The starting design was a nanobody (VHH) modelled against a DUF4907 domain-containing protein from Siphonobacter. All structures were generated computationally, and all effects on binding were predicted from them rather than measured.

Target: MFRKRWVWFLFIIGLVAVSFYFWKSRSSSYEVSVFKTDIGWGYQISNQGKPYIRQPMIPGIDGEKGFKDAEQAEAAGKLVLHKIENQEFPPSLTVEELKELGVEIP

Starting design: QLQLVESGGGLVQAGGSMRLSCAASGSTGYSIMGWHRQAPGKQRELVAAIYDDYLNYDDSVKGRFTISRDNTKNTVYLQMNSLKVEDTAVYYCARRLVSSRGSTLYWGQGTQVTVSS

Predicted starting complex, target first:
């Protein structure tokens, strides 16, 4: 009864699949998304599908103004994500970085 | 340690084309790469920048200049078409290494571009 080799193969395949699932589920996965507001575009960074950072406007400038389009907001969000992935805190944008991405700074 | 080597400048007639190259001494990933220029008597100004797949151009060059990157060669290019006399300047390659405590901007030595009428 316990001598069927195909049962051991299925058991091994199951263990590998379960191990891979738990390994993958313990990894942080950051994602950038963009969203439109009444003042322009913003970005959001999620960790494993849960909101981590939500930035509806251009940080560090006077007034409440969003990014001009989805591409600019996404670029800003990716730059912040890069800082997070390299364990740099706080993951804030500088005026110089914003200017290089084409953000108009008054 | 970190070096940027520019090439490709020179003299060109108005309406002509020129390609600048900037070789970096390491991966340009996780960096904002860019071209700046300084005309006589003017402040240095950003011409074009590339970060990941995102491109940014100054309005004065949009549609005429194209920035691109070859990550296998760690090289950034500026293709300049329909050149005008106003484009005459020293062109500098720049690399911004991004850090949460600030970011360091590294410059090349510059290459002269002269557009004659």
């Amino acid at each position: 009864m316990f001598r069927k080799r195909w049962v051991w193969f299925l058991f091994i395949i199951g263990l590998v699949a379960v191990s891979f699932y738990f390994w993958k589920s313990r990894s942080s996965s950051y994602e950038v998304s963009v969203f439109k507001t009444d003042i322009g575009w913003g970005y959001q960074i999620s960790n494993q599908g849960k909101p981590y950072i939500r930035q509806p406007m251009i940080p560090g400038i006077d007034g409440e103004k969003g990014f001009k389009d989805a591409e600019q907001a996404e670029a800003a969000g990716k730059l912040v994500l890069h800082k997070i992935e390299n364990q740099e805190f706080p993951p804030s944008l500088t005026v110089e970085e914003l200017k290089e991405l084409g953000v108009e700074i008054p | 340690q970190l070096q940027l080597v520019e090439s490709g400048g020179g003299l060109v007639q108005a309406g002509g084309s020129m390609r600048l190259s900037c070789a970096a001494s390491g991966s340009t990933g996780y960096s904002i790469m860019g071209w700046h220029r300084q005309a006589p008597g003017k402040q240095r100004e950003l011409v074009a920048a590339i970060y990941d797949d995102y491109l940014n151009y100054d309005d004065s060059v949009k549609g005429r200049f194209t920035i691109s990157r070859d990550n296998t060669k760690n090289t950034v290019y500026l293709q300049m078409n329909s050149l005008k006399v106003e484009d005459t300047a020293v062109y500098y390659c720049a690399r911004r290494l991004v850090s949460s405590r600030g970011s360091t901007l590294y410059w090349g030595q510059g290459t002269q571009v002269t557009v004659s009428s």

Numbering is sequential along each chain and follows no antibody scheme. The binder sat on a largely helical surface. In its CDR2, Tyr51 and Tyr54 covered a target patch around Ala75, Leu79 and Leu101. In CDR1, Tyr30 lay against target His82, and Ile32 against target Glu97 and Glu100. In CDR3, Arg96 paired with target Glu100, while Ser99 and Ser100 reached the target loop at Glu88. Each variant was compared with the best design so far, called the reference.

## Step 1: Y30V, S99Y, S100A

Binder Tyr30 touched target His82, and both serines hydrogen-bonded to target Glu88, with Ser100 also contacting target Phe89. Following these changes, predicted binding was greatly reduced, and they were dropped. The variant could not be placed reliably. Losing the small hydroxyl side chains may have loosened the hold on the loop, but no change was isolated.

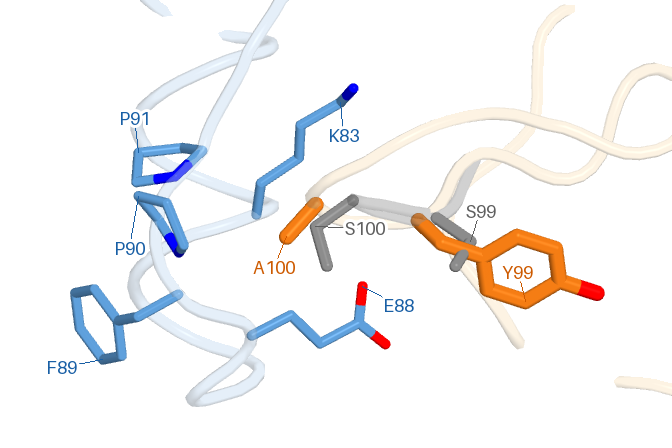
S100A and S99Y near target Glu88 and Phe89, with old side chains in gray, new ones in orange and target residues in blue. The close-ups each come from a single predicted structure, whose polar contacts are dashed; a bond that most other predictions lack is treated as absent in the text.

## Step 2: R96K

Binder Arg96 lay against target Glu96 and formed a salt bridge with target Glu100. The predicted effect of R96K on affinity was strongly detrimental, and arginine stayed. No dependable pose emerged. Since lysine keeps the charge, the site probably relied on arginine's reach or its flat guanidinium group, which can donate several hydrogen bonds.

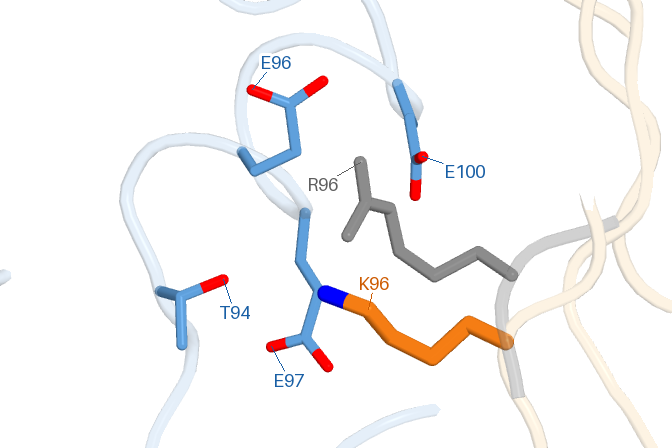
R96K beside target Glu96, Glu97 and Glu100.

## Step 3: A49G

Binder Ala49, in CDR2, only grazed target Glu100. Upon A49G, the complex was predicted to form much more readily, and this variant became the reference. Gly49 remained just as peripheral, but elsewhere binder Tyr30 gained a backbone hydrogen bond to target His82, and binder Ile32 reached target Leu101 as binder Tyr54 left it. Removing the methyl group may have let the interface resettle, although the contacts do not explain the size of the gain.

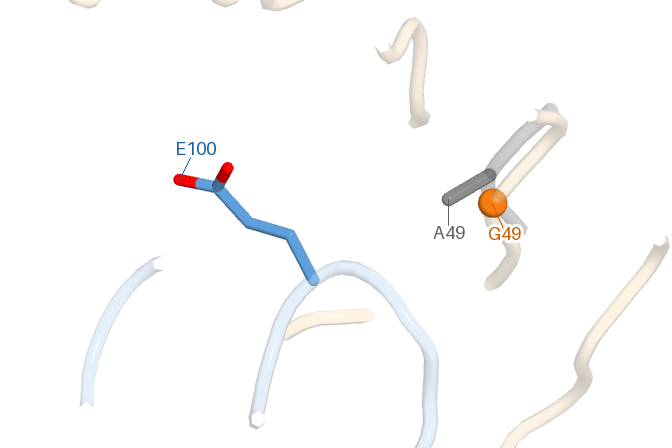
A49G near target Glu100.

## Step 4: Y30K, V98P, G102P

Binder Tyr30 contacted target His82; in CDR3, Val98 touched target His82 and Lys83, and binder Gly102 brushed target Glu88. When these changes were introduced, modelling indicated much looser binding, and the reference stood. Lys30 kept touching target His82 without its backbone bond, Pro98 met target Leu79 and His82, and Pro102 made no lasting contact. Binder Ser100 lost target Asn86 and Gln87, suggesting that two rigid prolines had reshaped CDR3.

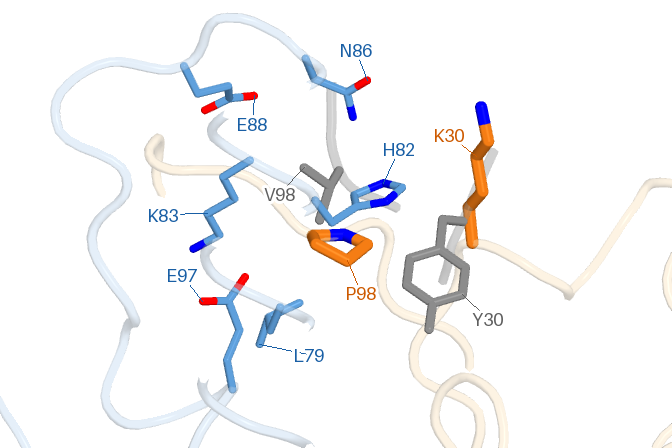
V98P and Y30K with target Leu79, His82 and Lys83.

## Step 5: Y30P

Binder Tyr30 rested on target His82 and bonded to it through the backbone. The Y30P variant was predicted to be about neutral for binding and was not adopted. Pro30 lacked that bond but touched target His82 and Asn86, so a compact ring apparently served as well as the aromatic one.

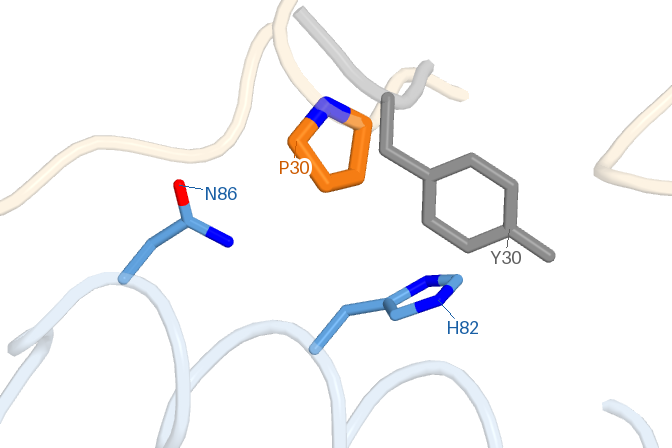
Y30P beside target His82 and Asn86.

## Step 6: Y54F, V98P, S103P

Binder Tyr54 lay along the target helix, hydrogen-bonding to its Glu74. In CDR3, Val98 touched target His82 and Lys83, and Ser103 bonded to target Glu88 and Glu97. The changes appeared to impair predicted binding severely and were discarded. Phe54 lost the hydrogen bond, Pro98 scarcely reached the target, and Pro103 made no consistent contact. Phenylalanine lacks the hydroxyl, and proline has neither a hydroxyl nor a backbone NH, so lost polar contacts plausibly contributed.

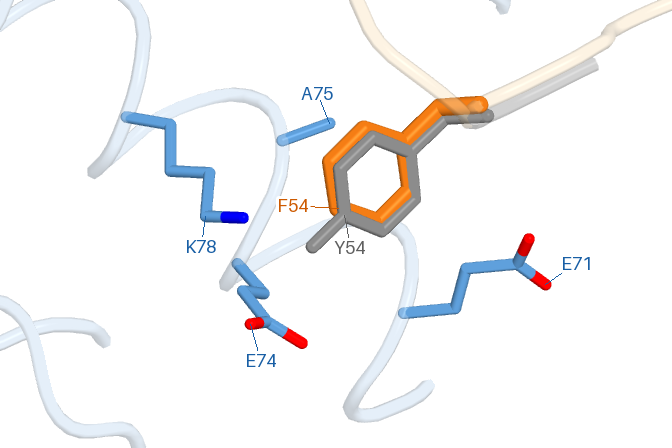
Y54F with target Glu71, Glu74, Ala75 and Lys78.

## Step 7: Y30P, D52Y

Binder Tyr30 contacted target His82, and Asp52 in CDR2 formed a salt bridge with target Lys78. Following both changes, predicted binding was enhanced, and the pair entered the reference. Pro30 kept both the packing and the backbone bond, Tyr52 lay against target Lys78, and binder Tyr54 regained target Leu101. Because Y30P alone had been neutral, the gain probably came from D52Y or the combination, perhaps through a ring covering the lysine's hydrocarbon stem.

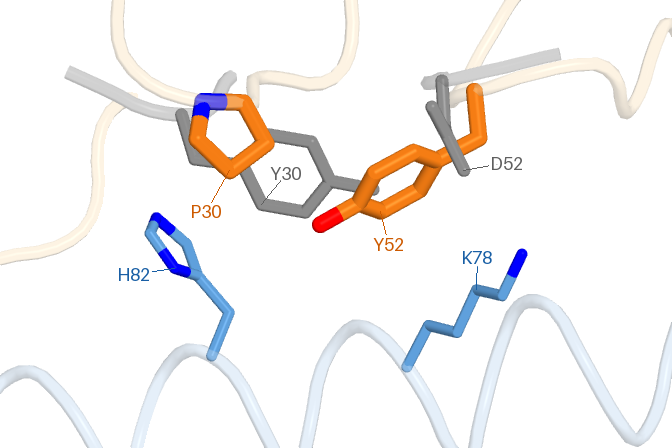
Y30P and D52Y with target Lys78 and His82.

## Step 8: Y51R, Y54R, V98I

Binder Tyr51 and Tyr54 shared target Ala75 and Leu101 and hydrogen-bonded to the target backbone, while binder Val98 touched target His82, Lys83 and Asn86. The expected effect on affinity was strongly detrimental, and nothing was retained. No trustworthy pose was obtained. Burying two positive charges on a largely nonpolar patch was a likely cost.

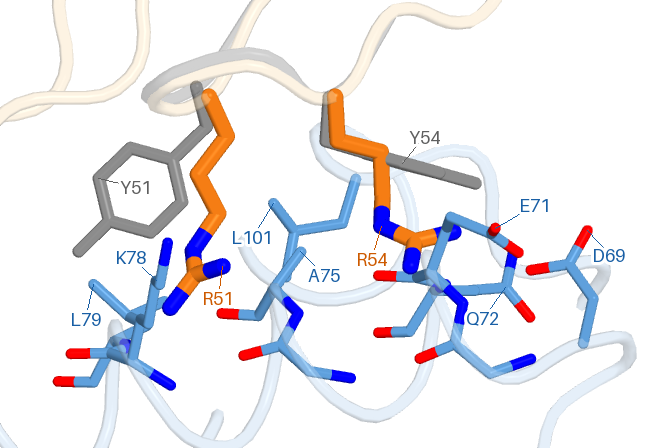
Y54R and Y51R laid onto the earlier design's pose, near target Ala75, Leu79 and Leu101.

## Step 9: G49V, N56D

In CDR2, Gly49 grazed target Glu100, while Asn56 bonded to that residue's backbone and touched target Leu101 and Gly102. Upon these changes, the complex was predicted to form less readily, leaving the reference in place. Val49 reached target Leu101, and Asp56 traded the asparagine's contacts for a salt bridge with target Lys68. Aspartate cannot replace the amide as a hydrogen-bond donor, which may have outweighed the new pairing, though valine's bulk could also have mattered.

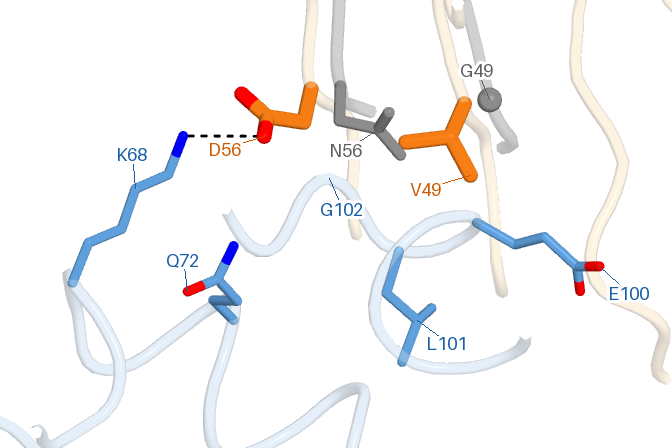
N56D and G49V with target Lys68, Glu100 and Leu101.

## Step 10: M33S, G49A

Binder Met33, in CDR1, had no persistent target contact, and binder Gly49 only skimmed target Glu100. With both changes introduced, predicted binding held roughly steady, and neither was kept. Ser33 and Ala49 were equally peripheral. The contacts do not explain why alanine was tolerated after the large effect in step 3; either Ser33 compensated or glycine mattered less in this background.

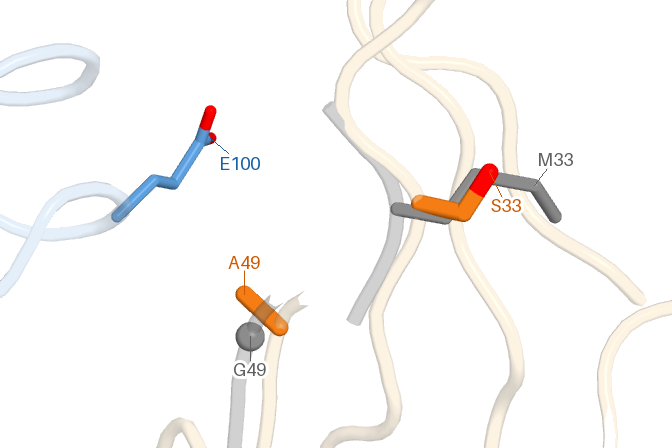
G49A and M33S with target Glu100.

## Step 11: G49A, Y51L, Y54F

Binder Gly49 lay near target Glu100. Binder Tyr51 bonded to the backbone of target Lys78 and Leu79, and binder Tyr54 to target Gln72 and the Leu101 backbone. This combination was computed to be highly unfavorable for binding and was set aside. Ala49 stayed peripheral, Leu51 touched target Leu79 and Leu101, and Phe54 preserved the ring's packing. The hydrogen bonds of both tyrosines were gone, a plausible part of the loss.

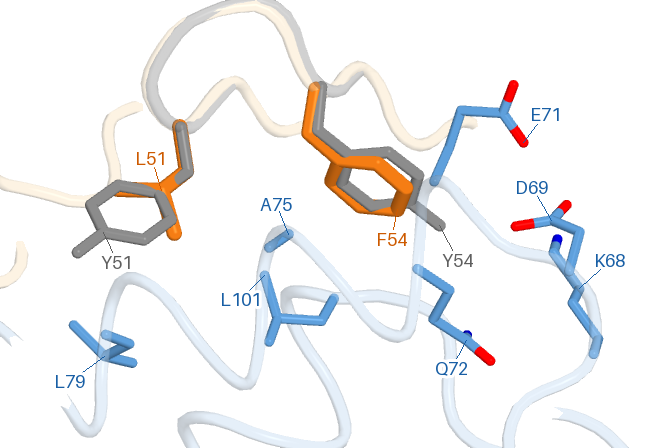
Y54F and Y51L with target Gln72, Ala75, Leu79 and Leu101.

## Step 12: Y51L

Besides its hydrogen bonds, binder Tyr51 made contact with target Ala75, Lys78, Leu79 and Leu101. Y51L alone appeared to impair predicted binding greatly, so the reference was unchanged. Leu51 touched only target Ala75 and Leu79, with no hydrogen bonds, and binder Ile32 lost target Leu101. In this background, the smaller side chain apparently could not replace tyrosine's reach and polar anchoring.

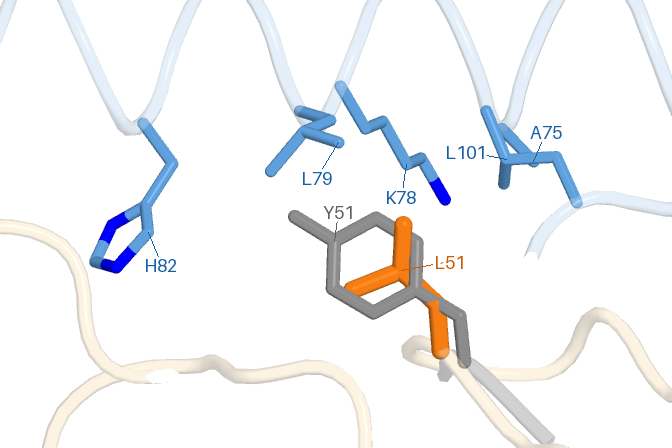
Y51L among target Ala75, Lys78, Leu79 and Leu101.

## Step 13: Y54S, N56F, V98D

Binder Tyr54 covered target Glu71, Gln72, Ala75 and Leu101, binder Asn56 bonded to the target Glu100 backbone, and binder Val98 touched target His82, Lys83 and Asn86. Following these changes, predicted binding was reduced, and none was carried forward. Ser54 kept only the bond to target Leu101, and Phe56 touched target Lys99 and Gly102 without hydrogen bonding. Asp98 paired with target Lys83 but sat near target Glu88 and Glu97, so repulsion and lost packing may have offset the salt bridge.

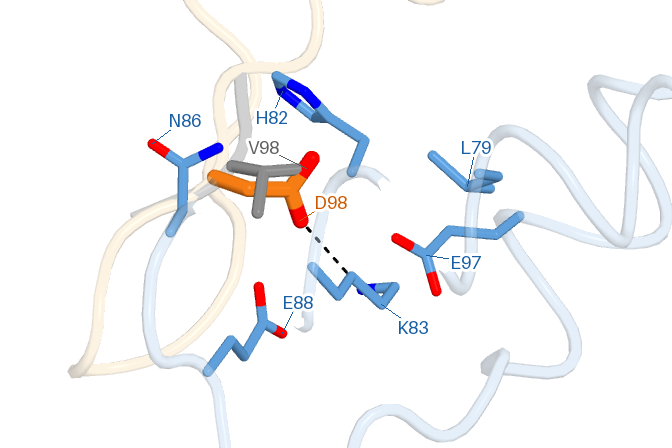
V98D with target His82, Lys83, Glu88 and Glu97.

## Step 14: G49A, Y51L, V98I

Binder Gly49 brushed target Glu100, binder Tyr51 held the target helix at Lys78 and Leu79, and binder Val98 met target His82, Lys83 and Asn86. The computed effect on affinity was strongly detrimental, and the reference remained. Ile98 touched target Leu79, His82 and Lys83, Ala49 added little, and Leu51 lacked the tyrosine's hydrogen bonds. Given step 12, Y51L could have accounted for the decline.

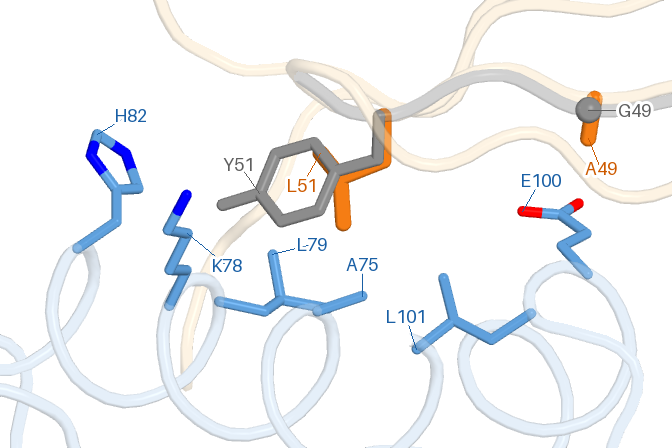
Y51L and G49A with target Leu79, Glu100 and Leu101.

## Step 15: Y54R, R96F, S100T

Binder Tyr54 bonded to target Gln72 and Leu101, binder Arg96 paired with target Glu100, and binder Ser100 shared a backbone hydrogen bond with target Asn86. Upon these changes, the complex was expected to form far less readily, and they were rejected. The variant's placement was uncertain. Phenylalanine cannot form the salt bridge, a likely penalty given step 2, although the other changes may have contributed.

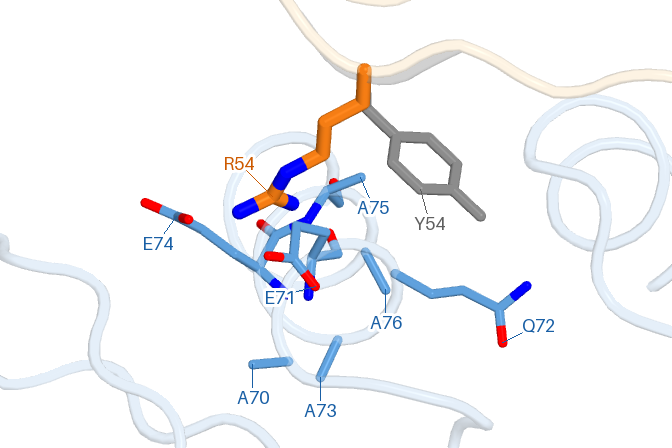
Y54R laid onto the earlier design's pose, near target Glu71, Gln72 and Ala75.

## Step 16: V98G

Binder Val98 nestled against target His82, Lys83 and Asn86. When V98G was introduced, modelled binding loosened, and valine was retained. Gly98 merely grazed target Glu88, and binder Tyr54 shifted from target Gln72 toward Glu74. Removing the side chain probably left a gap and made CDR3 more flexible.

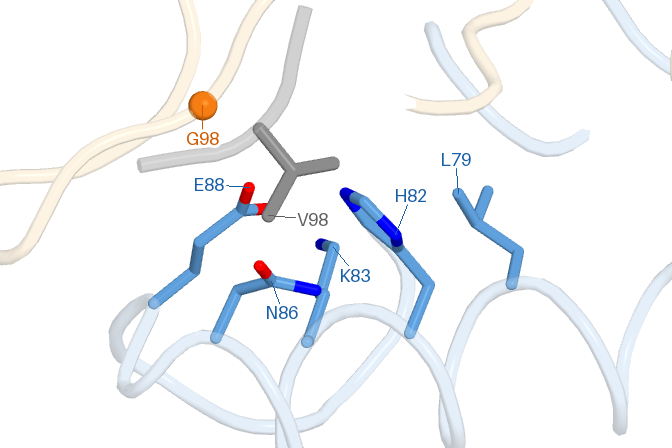
V98G with target His82, Lys83, Asn86 and Glu88.

## Step 17: M33S, Y51L, Y52D

Binder Met33 made no lasting contact, binder Tyr51 bonded to target Lys78 and Leu79, and binder Tyr52 rested on target Lys78. Together, the changes appeared to improve predicted binding, and all entered the reference. Leu51 touched target Leu79 and Leu101, Asp52 now hydrogen-bonded to target His82, and binder Ser103 gained bonds to target Glu88. Ser33 still had no regular partner.

Every earlier Leu51 variant had carried Met33 and Tyr52. Restoring the smaller aspartate next door may have let CDR2 settle in a way that suited leucine, or Ser33 may have acted indirectly; their contributions were not separated.

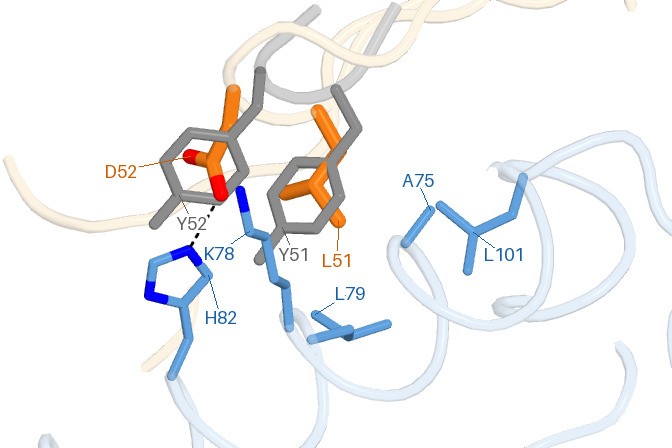
Y51L and Y52D with target Lys78, Leu79, His82 and Leu101.

## The resulting design and the target's preferences

The step 17 variant was the best overall. It differed from the start by Y30P, M33S, A49G and Y51L and was predicted to bind far better, with a confidently modelled interface.

Final design: QLQLVESGGGLVQAGGSMRLSCAASGSTGPSISGWHRQAPGKQRELVAGILDDYLNYDDSVKGRFTISRDNTKNTVYLQMNSLKVEDTAVYYCARRLVSSRGSTLYWGQGTQVTVSS

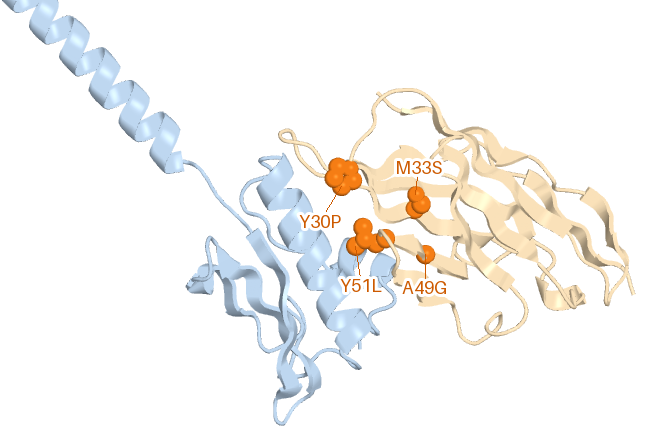
The whole final complex, with the target in pale blue, the binder in pale orange and side chains that differ from the start as orange spheres.

The predictions favored a binder that covered target Ala75, Leu79 and Leu101 with nonpolar surface, supplied by its Ile32, Leu51 and Tyr54, and ringed that patch with polar contacts. These ran from binder Arg96 to target Glu100, from the binder Asn56 amide to the target backbone, from binder Asp52 to target His82, and from CDR3 Ser100 and Ser103 to target Asn86 and Glu88. Compact nonpolar side chains suited binder positions 30 and 98, and a very small residue suited position 49.

The predictions argued against replacing binder Arg96, even with lysine, or removing the Val98 side chain. Arginines at binder positions 51 and 54, prolines in CDR3 and replacements of Asn56 also fared poorly, though only tested in combinations. Binder position 51 was best chosen with its surroundings: tyrosine was strongly favored alongside Met33 and Tyr52, whereas leucine did well only alongside Ser33 and Asp52.